User: The target is a DUF4406 domain-containing protein: MNIYISGPIEGVDNYREKFERAKRIIEKGENKVINPAGLDLYGLTREQILNLDLVLLNLCDTIYMLKGWESSCGANREFGYALAKGMDIMFERDE

The starting nanobody, numbered sequentially along its chain, is: DVQLVESGGGLVQPGGSLRLSCAASESIESIILLAWYRQGPGEQRELVAVIIKDGVAIYADSVKGRFTISRDNAKNMVYLLMSNLRPEDTAVYYCNRLFPSPWGQGTQVTVSS

Predicted complex (target, then binder):
């Protein structure tokens, strides 16, 4: 599977840790993971970053939704795109 | 980790052109995102161009229409063709993956008359 991680970034102090932890959990076997929170995109406009994220999402067959995504505009945009594309959808769970 | 080595910088006049090269120590065929960054004097390092595995390229507004990023998977090379260079393009240019990885030495580009 090619998996894209989606979740809240703005206003979340430890968002990089949350995305990276999710990557380690789901990156098993033959799974390939795109972690957008790990990208160094300084120099691009917000619109370019959002569009790049959709291009990356389009390369995937599965989206992995982090807890709290429901209140994130960016994560909701990605979720709507994934639904429209007919991607497989996974949700982060408590342990 | 793949090592990426930059070359091709130099001194050029305004309006001039240069092609930067980035040689990879391993196959780049499976690398999804490759990029050129630059850091000018006293400035934060900034992304100038990204090329995705499928060939799609994205450019910072400051270089759009003047710079072209490309990749040659057979040669394990990434290129940045810079045209119509301006003094504000003066910087150390770095090739890297967009994911965290060590930075190379970079290659200096100086645009001055």
């Amino acid at each position: 599977m090619n998996i894209y991680i989606s979740g809240p970034i703005e206003g979340v102090d430890n968002y990089r840790e949350k995305f990276e932890r999710a990557k380690r959990i789901i990156e098993k076997g033959e799974n390939k993971v795109i972690n957008p929170a790990g990208l160094d995109l300084y120099g691009l406009t917000r619109e370019q970053i959002l569009n790049l994220d959709l291009v990356l999402l389009n390369l995937c067959d599965t989206i992995y939704m982090l807890k709290g995504w429901e209140s994130s505009c960016g994560a909701n945009r990605e979720f709507g795109y994934a639904l429209a594309k007919g991607m497989d959808i996974m949700f982060e769970r408590d342990e | 980790d793949v090592q990426l080595v930059e070359s091709g910088g130099g001194l050029v006049q305004p309006g001039g052109s240069l092609r930067l090269s980035c040689a990879a120590s391993e196959s780049i065929e499976s690398i999804i995102l490759l990029a050129w960054y630059r850091q000018g004097p006293g400035e934060q390092r900034e992304l100038v161009a990204v090329i995705i595995k499928d060939g799609v390229a994205i450019y910072a507004d400051s270089v759009k229409g003047r710079f072209t990023i490309s990749r040659d998977n057979a040669k394990n090379m990434v290129y940045l063709l810079m045209s119509n260079l301006r003094p504000e393009d003066t910087a150390v240019y770095y090739c890297n993956r967009l994911f965290p990885s060590p930075w190379g030495q970079g290659t200096q580009v100086t645009v001055s008359s």

Expert: All structures and binding effects here are computed by a model, not measured.

User: What happens with methionine in place of the binder's Leu98, in CDR3?

Expert: The leucine rests against target Leu41 and shares a backbone hydrogen bond with target Asp40. The replacement is predicted to be neutral, so the starting sequence remains the working design. Methionine keeps the hydrogen bond but loses the Leu41 contact, which suggests that contact contributes little.

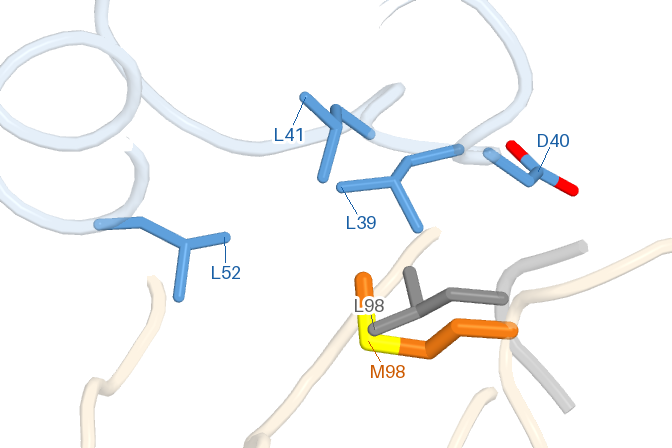
Methionine (orange) in place of binder Leu98 (gray), with target Leu39, Asp40, Leu41 and Leu52 in blue. Throughout, dashed lines are the polar contacts of just the one model drawn; only those that persist from model to model count as bonds in the text.

User: And isoleucine in place of that same Leu98?

Expert: Predicted affinity is about the same, and leucine stays. Isoleucine touches target Leu39 and gives up both the Leu41 contact and the bond to Asp40. The loop seems to have more than one comparable way of meeting the target.

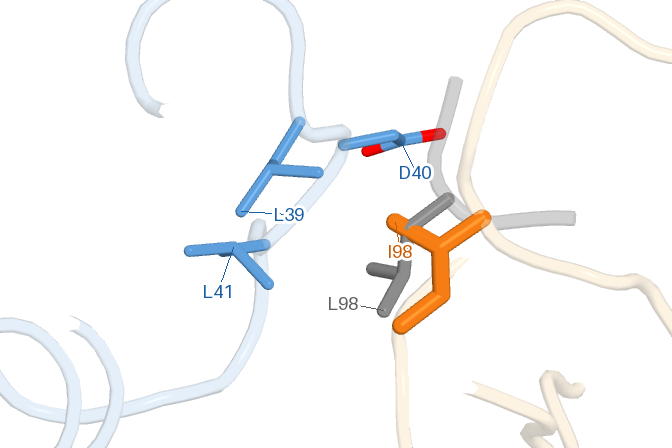
Isoleucine in place of binder Leu98, with target Leu39, Asp40 and Leu41.

User: What about glutamate in place of Leu98, beside target Asp40 and Leu41?

Expert: This mutant is a better predicted binder and becomes the working design. Glutamate only grazes target Leu39, and the binder's Phe99 loses its contact with that residue. The contacts do not explain the gain, though they imply that position 98 needs no hydrophobic side chain.

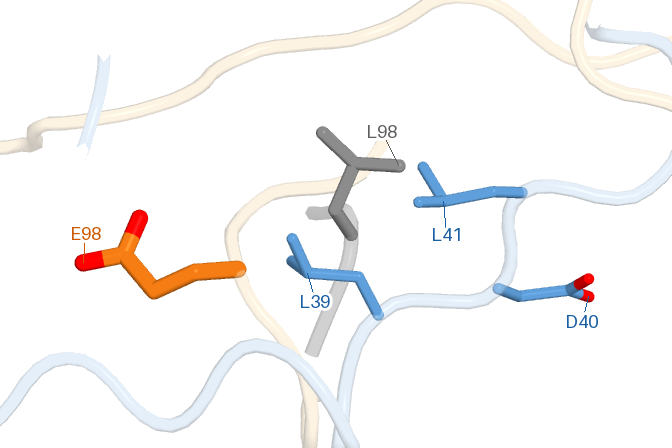
Glutamate in place of binder Leu98, with target Leu39, Asp40 and Leu41.

User: Binder Phe99, also in CDR3, now has no consistent partner. What does leucine in its place do?

Expert: The modelled interaction gets weaker, so phenylalanine stays. Leucine touches target Asp40 and forms a backbone hydrogen bond with target Gly38, and the binder shifts. Its Glu98 gains a salt bridge to target Lys23, and its Ile58 reaches target Val55. However, binder Leu47 leaves target Leu41, and binder Ile52 leaves target Leu52 and Val55. The new polar links probably fail to repay the lost hydrophobic packing.

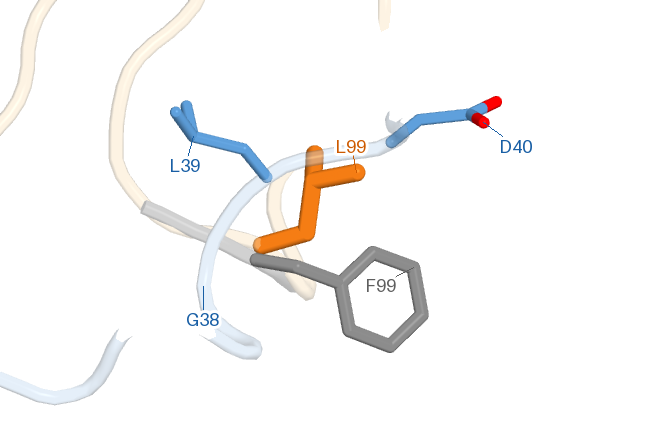
Leucine in place of binder Phe99, with the old binder laid onto the new pose beside target Gly38, Leu39 and Asp40.

User: In CDR2, binder Ile52 lies against target Leu52 and Val55. How does tyrosine fare in its place?

Expert: It is predicted to be strongly deleterious and is dropped. No reliable binding arrangement emerges, so there are no new contacts to interpret. The large ring may not fit against the target helix.

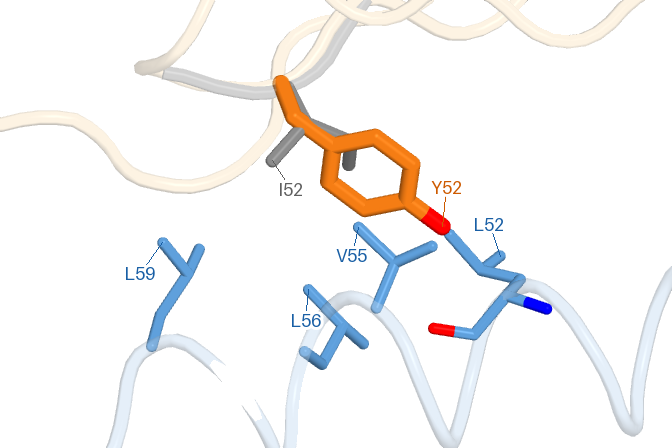
Tyrosine in place of binder Ile52, laid onto the earlier design's pose, with target Leu52, Val55, Leu56 and Leu59.

User: What about asparagine in place of the binder's Ile58?

Expert: This CDR2 isoleucine sits among target Leu44, Gln48 and Leu52. With asparagine, predicted affinity is far lower, and the working design is unchanged. The binder cannot be placed with confidence. A likely reason is that an amide between leucines sheds water without finding enough hydrogen-bond partners.

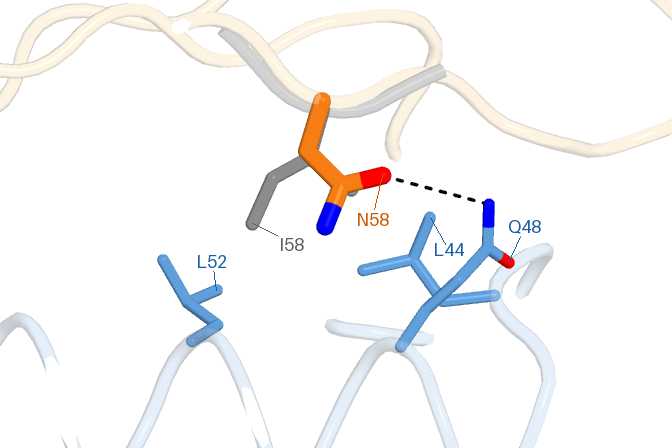
Asparagine in place of binder Ile58, with target Leu44, Gln48 and Leu52.

User: Binder Asp54, in CDR2, touches target Leu59. What follows from leucine in its place?

Expert: The mutant is a much poorer predicted binder and is set aside. Pairing two leucines sounds reasonable, yet the prediction settles on no dependable complex. Aspartate often stabilizes turns and is comfortable in water, so it may serve the loop itself.

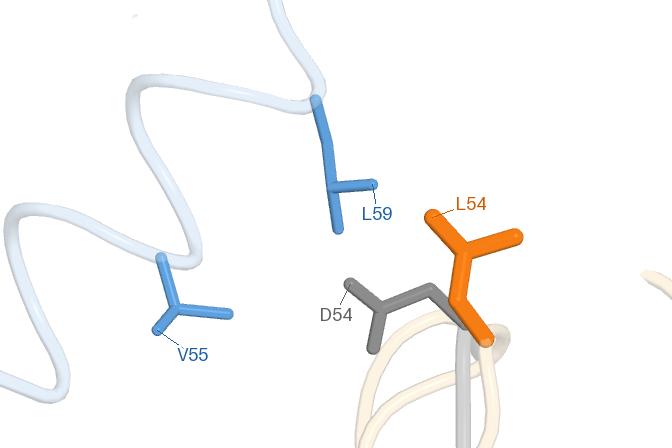
Leucine in place of binder Asp54, with target Val55 and Leu59.

User: And phenylalanine in place of the binder's Leu33, in CDR1?

Expert: That leucine contacts target Leu39 and Leu52. The modelled interaction is about as strong after the replacement, which is not kept. The ring touches target Leu39 and Leu56, while binder Phe99 gains a backbone hydrogen bond to target Gly38. Trading one hydrophobic neighbour for another appears to be an even exchange.

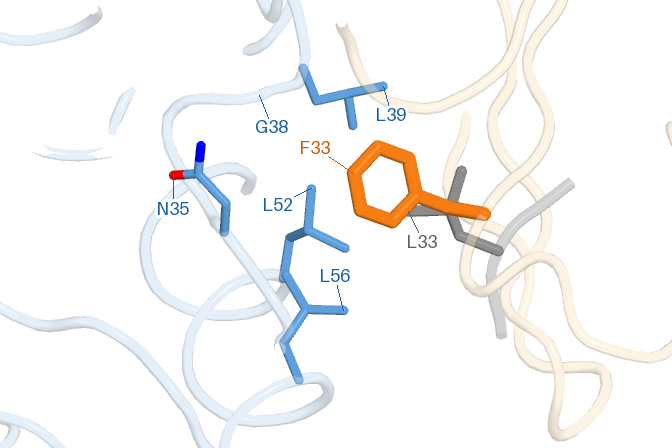
Phenylalanine in place of binder Leu33, with target Asn35, Gly38, Leu39, Leu52 and Leu56.

User: What does valine do in place of binder Ile52, against target Leu52 and Val55?

Expert: The replacement is predicted to be beneficial and joins Glu98 in the working design. Valine, one carbon smaller, retains only the contact with target Val55. Taken with the tyrosine result, this suggests a tight space where a compact hydrophobic side chain sits most easily.

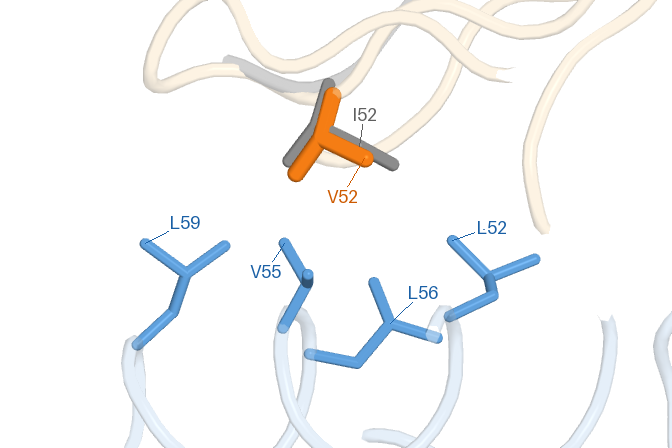
Valine in place of binder Ile52, with target Leu52, Val55, Leu56 and Leu59.

User: With Val52 in the binder, Asp54 still touches target Leu59. How does leucine in place of Asp54 fare in this setting?

Expert: It is far inferior by the score, and aspartate stays. This time the leucine does meet target Leu59, and binder Phe99 picks up target Lys23. These contacts do not account for the loss, but its recurrence points to a need for aspartate's polarity or its influence on loop shape.

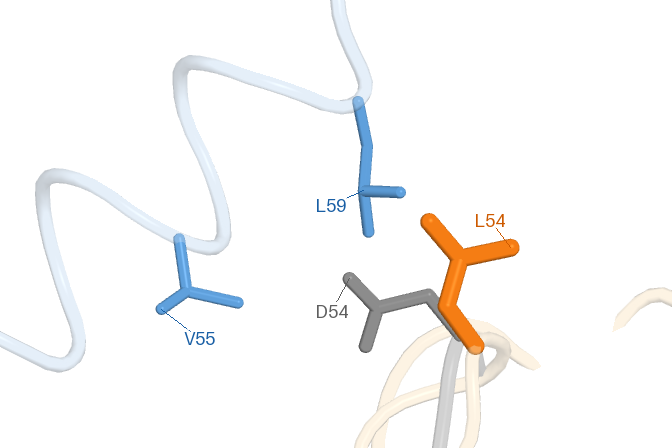
Leucine in place of binder Asp54, beside target Val55 and Leu59.

User: In CDR1, binder Ile32 meets Ile34 on a target strand. What about valine in place of Ile32?

Expert: Predicted affinity hardly moves, so isoleucine is retained. Valine still reaches target Ile34. Elsewhere, binder Tyr37 gains a contact with target Leu39 and binder Leu33 loses one with target Leu52. The smaller side chain apparently covers the strand well enough.

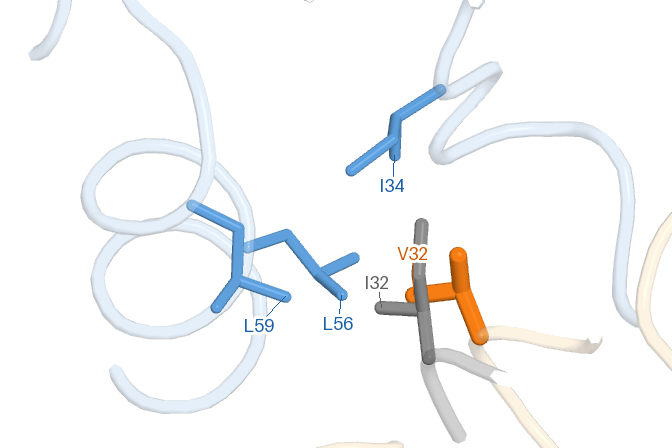
Valine in place of binder Ile32, with target Ile34, Leu56 and Leu59.

User: And phenylalanine in place of the same Ile32?

Expert: This is predicted to be neutral and is not carried forward. The ring spreads across target Asn2, Lys32, Ile34 and Leu59, and binder Val52 also reaches Leu59. Touching more residues brings no evident advantage, perhaps because the Ile34 contact, common to all three side chains, is sufficient.

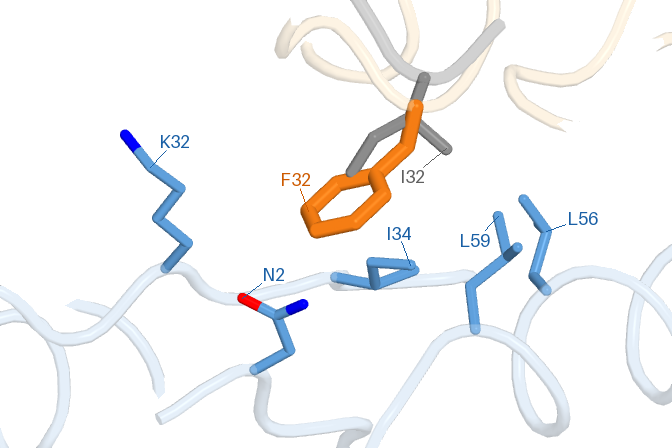
Phenylalanine in place of binder Ile32, with target Asn2, Lys32, Ile34, Leu56 and Leu59.

User: Binder Ile58 contacts target Leu44, Gln48 and Leu52. What happens with valine in its place?

Expert: The mutant is about level with the working design by the score, so Ile58 remains. Valine keeps target Leu44 and Gln48, but both it and binder Leu33 lose target Leu52, while binder Phe99 gains target Lys23. Unlike asparagine, valine preserves the nonpolar character, which probably matters more here than reach.

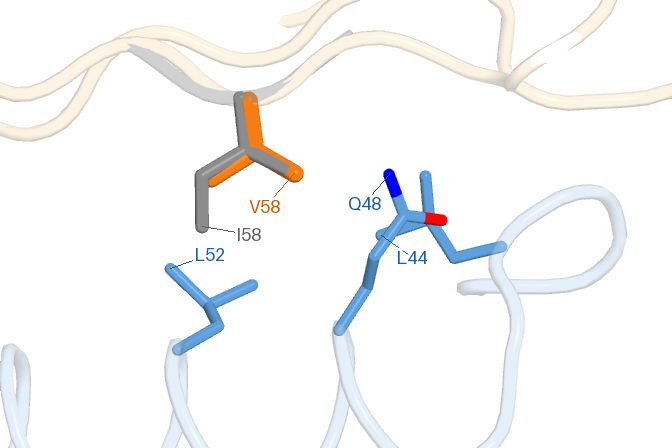
Valine in place of binder Ile58, with target Leu44, Gln48 and Leu52.

User: What about tyrosine in place of binder Asp54, next to target Leu59?

Expert: Predicted affinity is lower, and the mutant is discarded. Tyrosine maintains the Leu59 contact and binder Phe99 gains target Lys23, so the contacts offer no clear cause. As with leucine, the loop may miss a small, charged residue.

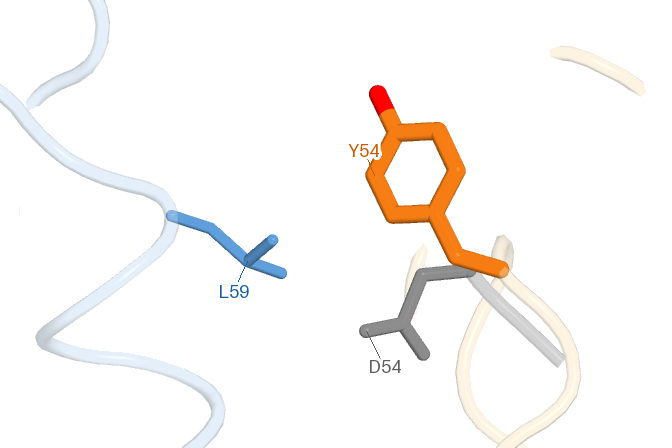
Tyrosine in place of binder Asp54, with the old binder laid onto the new pose beside target Leu59.

User: How does leucine in place of the binder's Tyr59 turn out?

Expert: This CDR2 tyrosine uses its backbone to hydrogen-bond to target Gln48. The replacement leaves the modelled interaction essentially unchanged, and tyrosine stays. Leucine makes the same bond, presumably because a main-chain interaction depends little on the attached side chain.

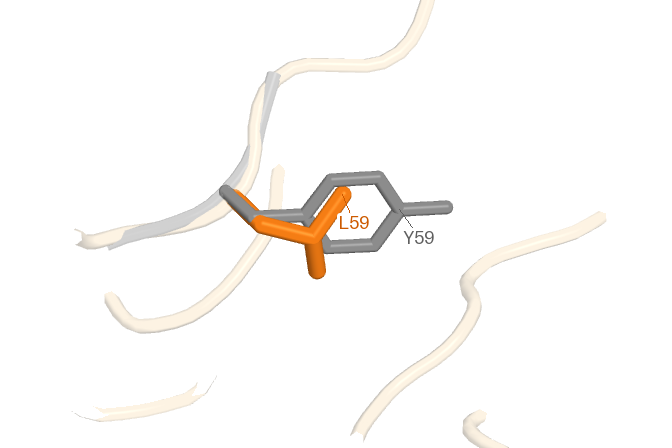
Leucine in place of binder Tyr59, with no target residue near enough to be drawn.

User: And methionine in place of binder Ile58, among target Leu44, Gln48 and Leu52?

Expert: It gives a comparable predicted binder and is not adopted. Methionine keeps target Leu52 and exchanges the other partners for target Asn51. Alongside valine and asparagine, it suggests that this site requires hydrophobicity but accepts different shapes.

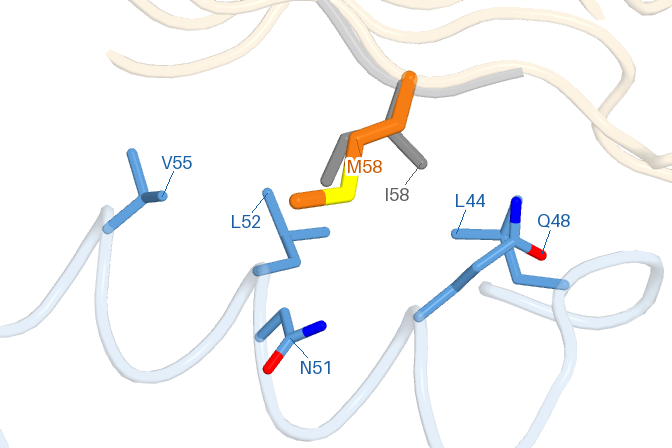
Methionine in place of binder Ile58, with target Leu44, Gln48, Asn51, Leu52 and Val55.

User: Binder Glu98 now brushes target Gly38 and Leu39. What does glycine in its place do?

Expert: The modelled interaction gets stronger, and Gly98 enters the working design. The backbone hydrogen bond to target Asp40 returns, as does the contact between binder Phe99 and target Leu39, although binder Leu33 loses target Leu52. Leucine and methionine made that bond too, so it cannot be the whole explanation. Glycine may let the backbone approach without having to accommodate a side chain.

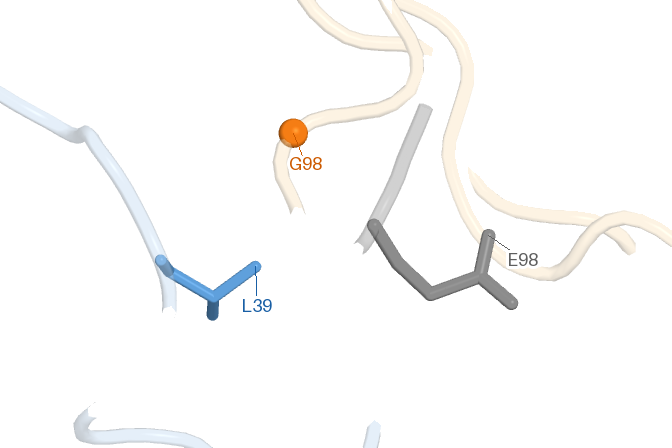
Glycine in place of binder Glu98, with target Leu39.

User: Binder Lys53, in CDR2, makes no lasting contact with the target. What about serine in its place?

Expert: The replacement is predicted to be neutral, and lysine stays. Serine only skims target Leu59, so neither side chain seems to contribute much.

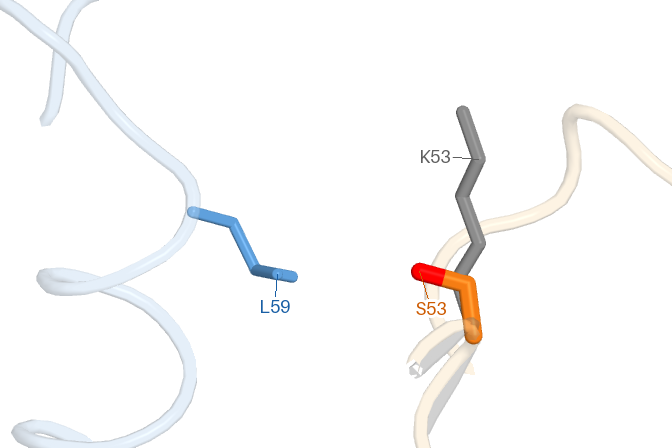
Serine in place of binder Lys53, with target Leu59.

User: Which design comes out best overall?

Expert: It has valine in place of Ile52 and glycine in place of Leu98, the latter reached by way of glutamate. It is a far better predicted binder than the starting nanobody, and its interface is modelled with confidence.

Its sequence is: DVQLVESGGGLVQPGGSLRLSCAASESIESIILLAWYRQGPGEQRELVAVIVKDGVAIYADSVKGRFTISRDNAKNMVYLLMSNLRPEDTAVYYCNRGFPSPWGQGTQVTVSS

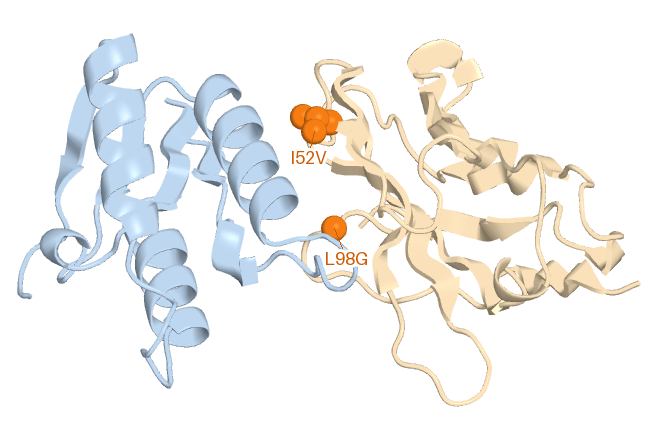
The whole final complex, with the target pale blue, the binder pale orange and the side chains that differ from the start as orange spheres.

User: What does this target want from a binder?

Expert: The predictions favor modestly sized hydrophobic side chains against the target helix, together with backbone hydrogen bonds to the neighbouring loop. On the helix side, binder Val52 and Val56 meet target Val55, binder Ile58 lies among target Leu44, Gln48 and Leu52, and the backbone of binder Tyr59 bonds to Gln48. Binder position 52 does best small, while 58 accepts isoleucine, valine or methionine. In CDR1, positions 32 and 33 cover target Ile34, Leu39 and Leu56 and tolerate the hydrophobic alternatives tried.

Along the target loop, the predictions favor glycine at binder position 98, bonded to target Asp40, and phenylalanine at 99, against target Leu39. The binder's framework also takes part, though no replacement tests it: Tyr37 bonds to the backbone of target Asp40, Gln44 and Glu46 touch target Tyr42, and Leu47 shares a backbone bond with Tyr42 while contacting target Leu41 and Leu44.

In the binder, the predictions disfavor a bulky ring at 52, a polar amide at 58, leucine at 99, and leucine or tyrosine in place of Asp54, even though that aspartate's neighbour on the target is hydrophobic.